# Reading a minibinder interface on a Rhizobium aldolase

A histidine, able both to hydrogen-bond and to pack against its neighbours, sits on a helix at this site on an aldolase from an unclassified Rhizobium. Around it lie leucines and positively charged side chains. Our binder is a helical protein of 77 residues.

Target: MKNESGAETSEPFDSSPLNEIRARRNRLAGYWAGQKLNLSGDDLSAYVEDVHRSDFEIAGDADIIAKLIHDLEAKGITVSEEEMRKLLKSFHRQSLLDSHSTD

Starting binder: QSRAYFERLLQRALRLAQEERENTDDEELREAYREIAIIARDALATATDRDSYRYYIDLIYDTADDNGLASFRRALQ

This is the structural model for those sequences.
């Protein structure tokens, strides 16, 4: 039995600046982790999108952090939750700066 | 702490960062203050609940700490 109706939730992504900034942050994090996992080309691109999709909580980062820590652990790379939150904050700053490069 | 408290704190952070940026010639410090101003401005435009306000406030504090902006940090409290 397949559960395909869950993908049609009523939560469309708006083109708001916050959603774009958060999406870019998630992709920066996915790119960073994917390189640690020795992914390249289409495999890296697919992983980056998979990381972005793990971020479904509006206010929290718990799901994306858990995925990143789990994936890196599988390759023998240990990053604590505290360190991962700091990394995500740095990627968020980079995403914000990219959005305001003409300021 | 109330929404109004967080909004006033973010508005204060924005003003202080802009003022401090105008008062320094150090390009690394100017960039750090520019970053804080961007974060505060986006937070004021987009934060909707206590957790998102705290996230942005923490991001401002981390940016200040990472760049050694102790006087800014103290003036903001």
């Amino acid at each position: 039995m397949k559960n395909e109706s869950g993908a049609e939730t009523s939560e469309p992504f708006d083109s708001s600046p916050l959603n774009e900034i958060r999406a870019r942050r998630n992709r920066l994090a996915g790119y960073w982790a994917g390189q640690k996992l020795n992914l390249s080309g289409d495999d890296l691109s697919a992983y980056v999108e998979d990381v972005h999709r793990s971020d479904f909580e509006i206010a929290g980062d718990a799901d994306i952090i858990a995925k990143l820590i789990h994936d890196l652990e599988a390759k023998g790379i240990t990053v604590s939750e505290e360190e991962m939150r700091k990394l995500l904050k740095s990627f968020h700053r980079q995403s914000l700066l990219d959005s305001h490069s003409t300021d | 702490q109330s929404r109004a408290y967080f909004e006033r704190l973010l508005q204060r952070a924005l003003r202080l960062a802009q003022e401090e940026r105008e008062n320094t010639d150090d390009e690394e410090l100017r960039e750090a203050y520019r970053e804080i101003a961007i974060i505060a401005r986006d937070a004021l435009a987009t934060a909707t609940d206590r957790d998102s306000y705290r996230y942005y406030i923490d991001l401002i504090y981390d940016t200040a700490d990472d760049n050694g902006l102790a006087s800014f940090r103290r003036a903001l409290q």

All structures and binding effects here are computed, and would need experiments to confirm them.

At the start, the binder's second helix lies along the target's R93, L96, L97 and H100, while its third meets the target's K89, H92 and R93. Each trial makes substitutions in the baseline, the best binder so far.

## Trial 1

Do L59A, T63S and D66G enhance predicted binding? No, they reduce it. All three original residues, on the third helix, meet the target's R93: L59 by packing, T63 with a hydrogen bond and D66 with a salt bridge. The variant has no reliable pose, plausibly because smaller side chains and a lost charge leave that arginine unsupported.

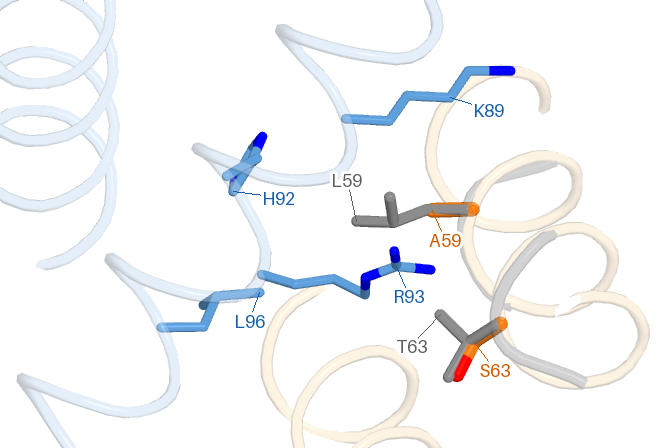
L59A and T63S laid onto the earlier pose near target K89 and R93, with old side chains gray, new ones orange and target residues blue. Here and below, any dashes link polar atoms that lie close in one sampled model; a bond that most other predictions lack is treated as absent in the text.

## Trial 2

Is the predicted effect of I38L and A43G on affinity positive, negative or null? Strongly positive. On the second helix, L38 keeps isoleucine's packing against target H100 but trades target L96 for L97. Position 43 has no steady contact before or after.

Binder E35 gains a salt bridge to target R93, and binder D42 a hydrogen bond to target H92, although binder D62 loses its bridge to target K89. Leucine's different branching may seat the helix better, but we cannot separate it from the glycine. Both enter the baseline.

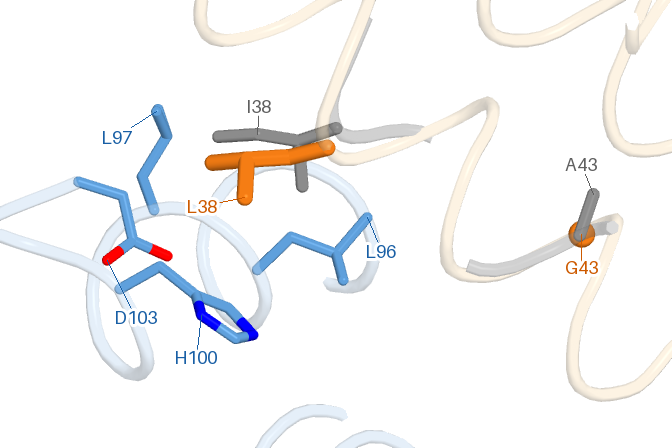
I38L and A43G, with target L96, L97 and H100.

## Trial 3

Does the variant with E35R and D42Y retain less predicted affinity than the baseline? Yes, far less. These second-helix acids were bonding to the target's R93 and H92, respectively, and the binder now finds no dependable placement. Arginine facing arginine probably repels, and tyrosine may crowd the space aspartate occupied.

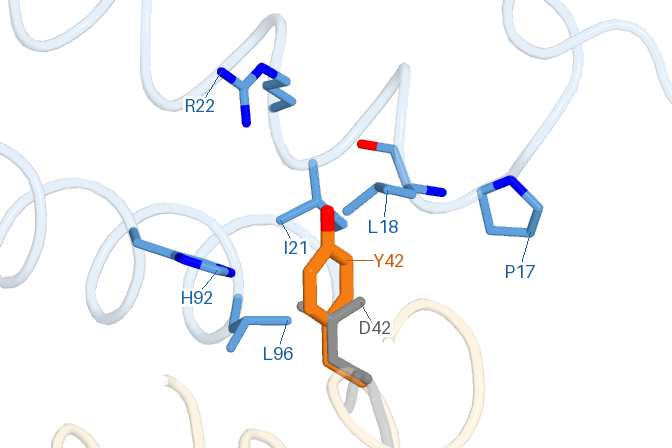
D42Y laid onto the earlier pose, near target I21, H92 and L96.

## Trial 4

Any predicted binding penalty from R34F, D42E and D66M? Yes, a large one. Binder R34 hydrogen-bonded to the backbone of target H100 and packed against target D103; phenylalanine only grazes that region. M66 touches target R93 but cannot replace aspartate's salt bridge, and the pose shifts. E42 keeps the hydrogen bond to target H92, so the polar links lost at either end seem the likelier cause.

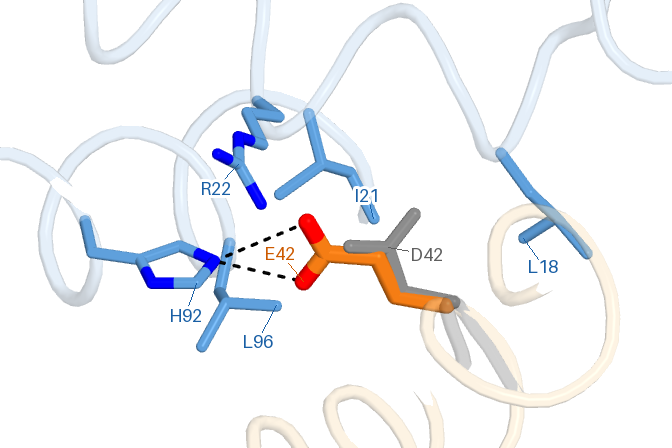
D42E, with the old binder laid onto the new pose, near target I21, H92 and L96.

## Trial 5

Is the binder expected to bind better with R21Y, E35Y and D62E? No, much worse, and its pose becomes uncertain. Binder R21, on the first helix, and D62, on the third, only brushed the target. E35 paired with target R93 and packed against target L97, which makes the loss of its charge the natural suspect.

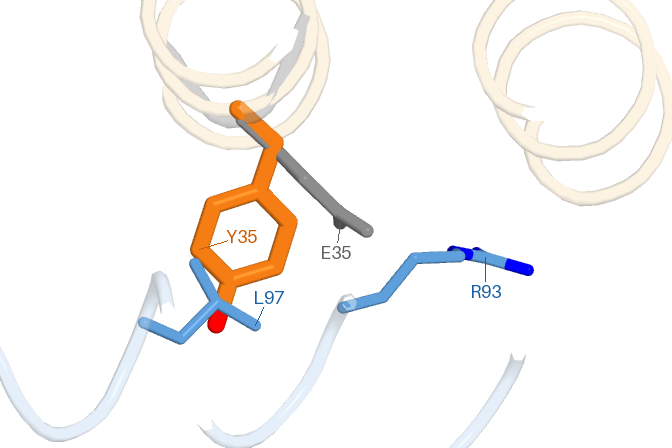
E35Y laid onto the earlier pose, beside target R93 and L97.

## Trial 6

Which way do I39R, Y56R and D58N move predicted affinity, if at all? Sharply down. Binder I39 packed against target L96 and binder Y56 against target H92, while binder D58 lay at the edge of target K89. No convincing complex emerges. Adding two arginines and removing an acid probably suits this positively charged surface poorly.

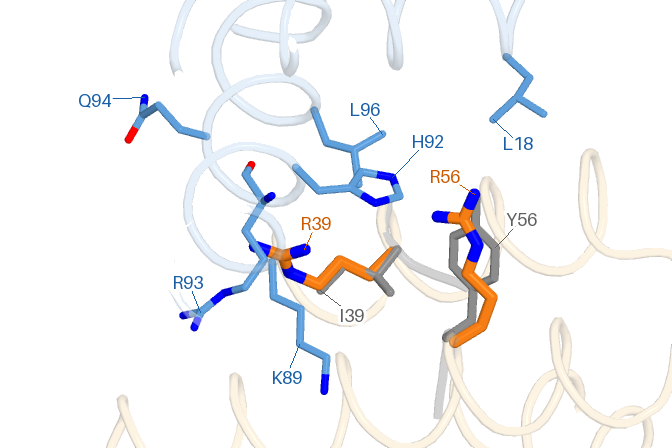
Y56R and I39R laid onto the earlier pose, near target H92, R93 and L96.

## Trial 7

Do E35D, D42E and D62L leave less predicted affinity than the baseline has? Yes, much less. D35 still touches target L97 but loses the bridge to target R93, suggesting that reach matters as well as charge. E42 packs against target I21 and L96 without bonding to H92. L62 gains packing on target K89 and a backbone hydrogen bond with target R93, but these evidently do not compensate.

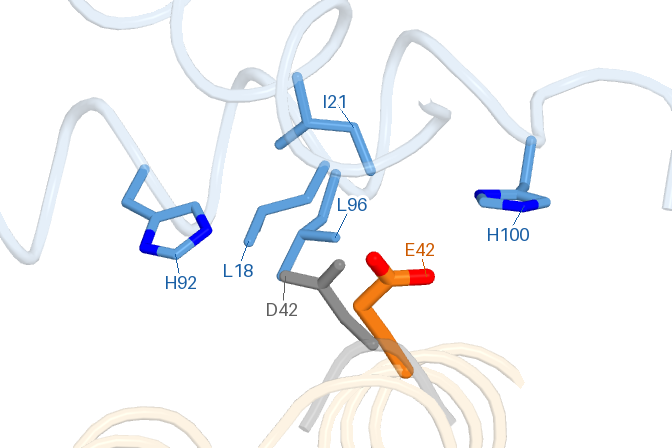
D42E, with target I21, H92 and L96.

## Trial 8

Is there a predicted cost to I39A, D42N and Y55L? Yes, a heavy one, with no trustworthy pose. Binder D42 and Y55 both hydrogen-bonded to target H92. Asparagine drops the former's charge, and leucine lacks the latter's ring and hydroxyl. Alanine also shortens the side chain resting on target L96, so several losses may add up.

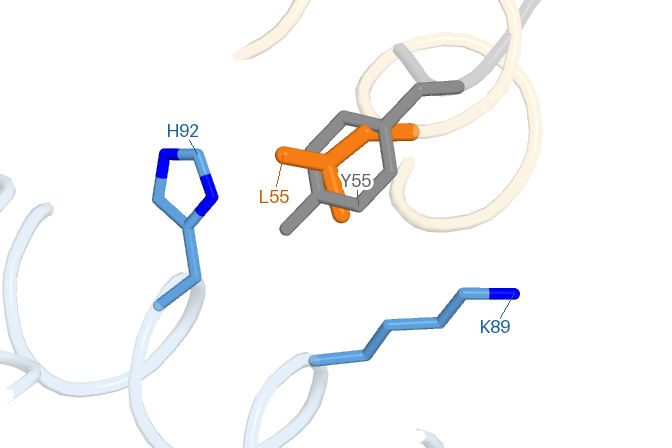
Y55L laid onto the earlier pose, beside target K89 and H92.

## Trial 9

Do R34H, Y55M and D62E strengthen modelled binding? No, they weaken it greatly, leaving the placement unresolved. Histidine may be too short to reproduce binder R34's bond to the backbone of target H100. Methionine has no hydroxyl to offer target H92, as binder Y55 did. Position 62 had little contact to lose.

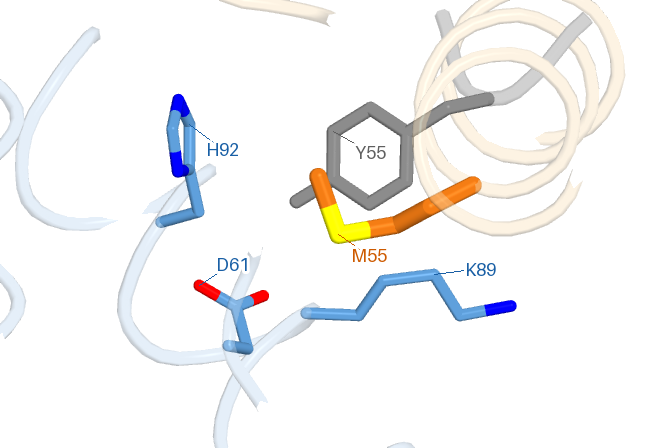
Y55M, with target D61, K89 and H92.

## Trial 10

Is the computed effect of D42E, T46V and T63V positive, negative or null? Positive. The longer E42 keeps its hydrogen bond to target H92 and packs against target I21 instead of L96. Further along the second helix, V46 meets target L18, where threonine had no steady contact. V63 exchanges a hydrogen bond to target R93 for packing, and binder D62 regains its bridge to target K89.

Covering more nonpolar surface plausibly helps. D42E also appears in two losing variants, so the credit belongs to the combination. All three join the baseline.

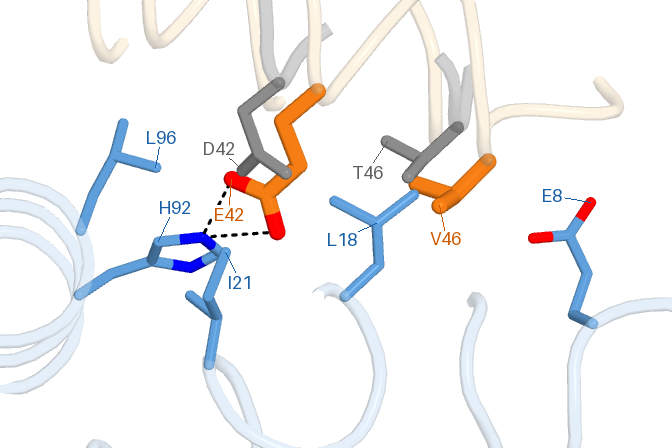
D42E and T46V, with target L18, I21 and H92.

## Trial 11

With I39E and L59V, is less affinity predicted than for this new baseline? Yes, less. V59 touches the same target residues as leucine, and E39 still packs against target L96. But E39 now hydrogen-bonds to target H92, while binder E42 and Y55 stop doing so. The new acid may be displacing better partners.

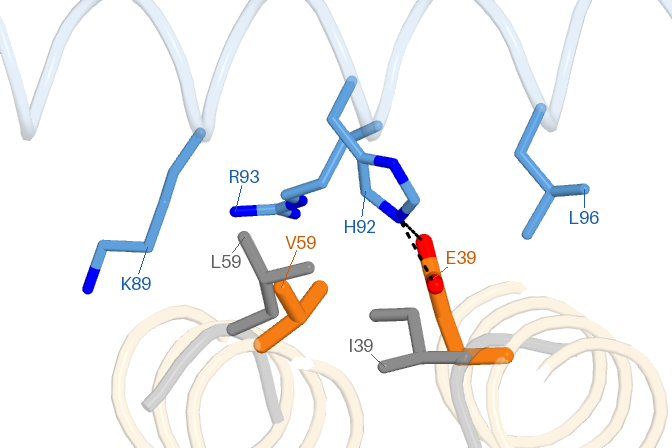
L59V and I39E, with target K89, H92, R93 and L96.

## Trial 12

Any modelled penalty from R34K, L38M and E42L? Yes, a severe one, and no settled pose. Lysine keeps the charge at binder position 34 but lacks arginine's broad hydrogen-bonding tip. Methionine is more flexible than the leucine lying against target L96 and H100, and L42 cannot hydrogen-bond to target H92. Any of these could contribute.

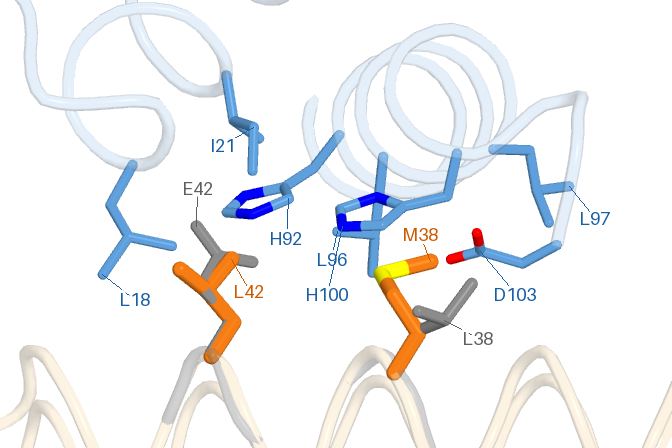
E42L and L38M laid onto the earlier pose, near target H92, L96 and H100.

## Trial 13

Do E42M, T48Y and V63Y improve predicted binding? No, it falls steeply, and the complex is poorly defined. Methionine removes the carboxylate bonded to target H92, and tyrosine may be too bulky where binder V63 met target R93. Binder T48, in a loop, had no steady target contact.

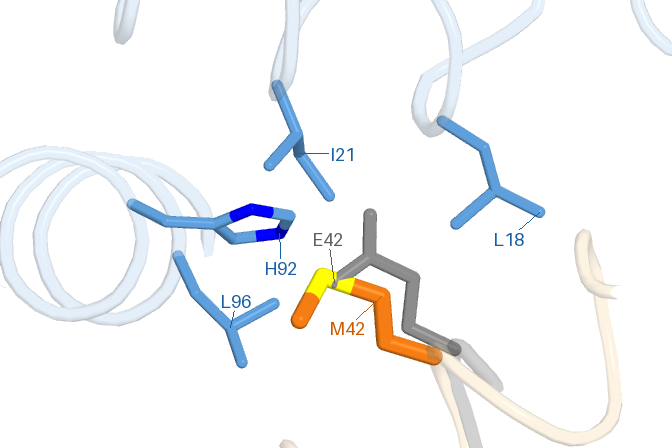
E42M laid onto the earlier pose, near target I21 and H92.

## Trial 14

Should we expect a positive, negative or null effect from R34V and Y55T? The prediction is strongly negative, with no credible pose. In the baseline, binder Y55 hydrogen-bonds to target R25 as well as H92. Threonine has a hydroxyl but probably cannot reach them, and valine's side chain cannot bond to the backbone of target H100.

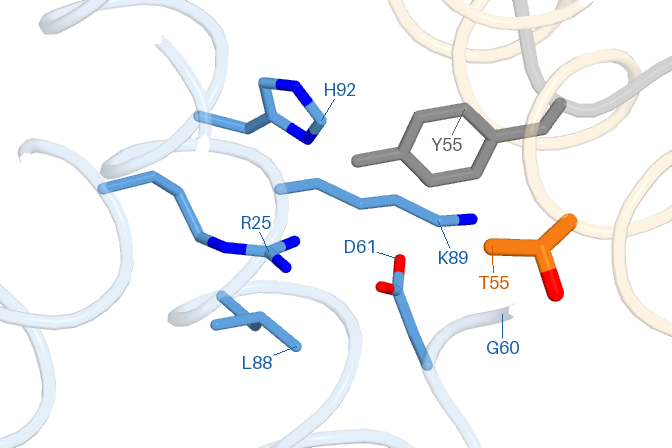
Y55T, with target R25, K89 and H92.

## Trial 15

Does the variant with E42F and V63I hold less computed affinity than the baseline? Yes, far less. F42 packs against target L18, I21 and L96 but gives up the hydrogen bond to H92. I63 touches target R93 as valine did, and the bridge to target K89 passes from binder D62 to D58. Extra nonpolar contact is evidently no guarantee of improvement.

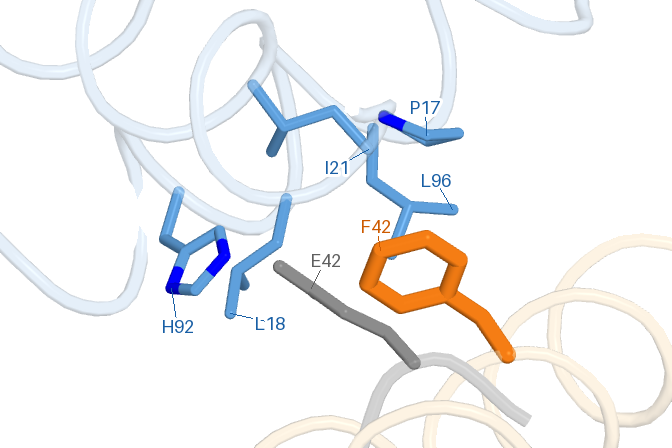
E42F, with target L18, I21, H92 and L96.

## Trial 16

Do L59N and D62E carry a predicted penalty? Yes, they do. Binder L59 packed against target K89, H92 and R93, whereas asparagine makes no steady contact. E62 keeps the bridge to target K89, yet the pose shifts, separating binder V46 from target L18 and breaking binder Y55's bond to target H92. The leucine probably helps hold the third helix in position.

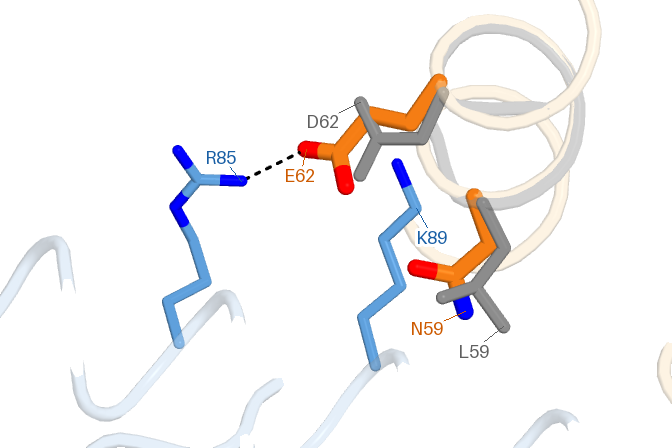
D62E and L59N, with the old binder laid onto the new pose, near target R85 and K89.

## Trial 17

Do R34N and E35K enhance expected binding? No, they greatly reduce it, and the model cannot place the binder with confidence. Asparagine may fall short of the backbone of target H100. Lysine puts a positive charge where glutamate paired with target R93, likely turning attraction into repulsion.

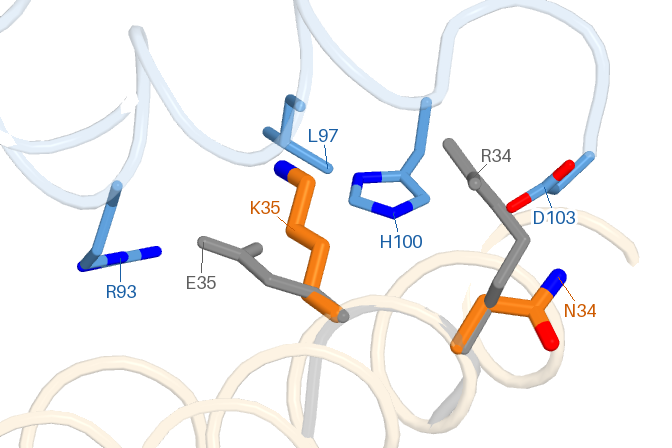
E35K and R34N laid onto the earlier pose, near target R93, L97 and H100.

## Trial 18

Is the predicted effect of S52T and V63I positive, negative or null? Strongly negative. Each adds only a carbon on the third helix. Position 52 still has no steady target contact, and position 63 still packs against target R93, so the contacts do not explain the drop. V63I appears in two poor variants, but never alone.

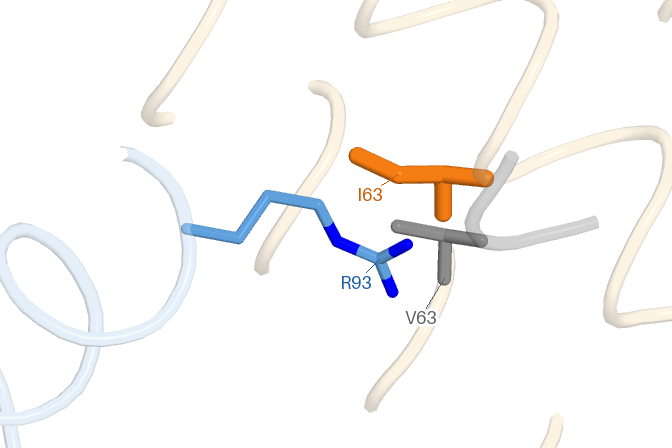
V63I, beside target R93.

## What this target wants

The best design comes from trial 10 and carries I38L, A43G, D42E, T46V and T63V. It is predicted to bind far better than the start, with a confidently modelled interface.

Final binder: QSRAYFERLLQRALRLAQEERENTDDEELREAYREIALIAREGLAVATDRDSYRYYIDLIYDVADDNGLASFRRALQ

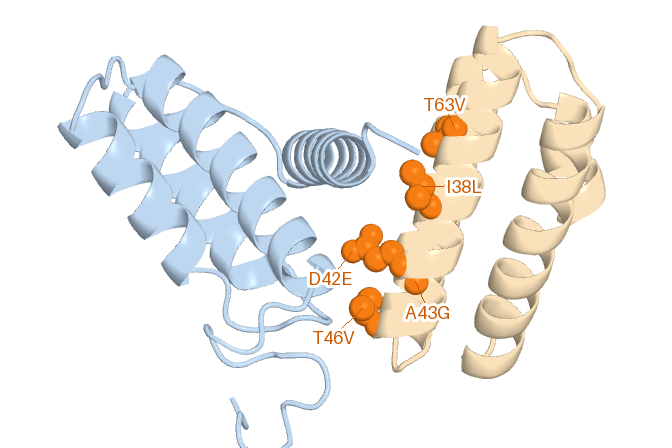
The final complex, with the target pale blue, the binder pale orange and side chains that differ from the start as orange spheres.

The predictions favor surrounding target H92 with hydrogen bonds from binder E42 and Y55, and packing from binder Y55, Y56 and L59. They favor acids facing the target's positive charges: binder E35 and D66 at R93, and binder D62 at K89. At the site's edge, they favor a long arginine at binder position 34, reaching the backbone of target H100.

Between these polar links, the preferred side chains are nonpolar and modest in size: binder L38 and I39 against target L96, binder V46 against target L18, and binder V63 against target R93.

Because substitutions come in groups, each preference remains an inference. With that caution, the predictions argue against positive charges near target R93, nonpolar residues at binder position 42, shortening binder residues 34, 35, 55 or 59, and going larger than valine at binder position 63.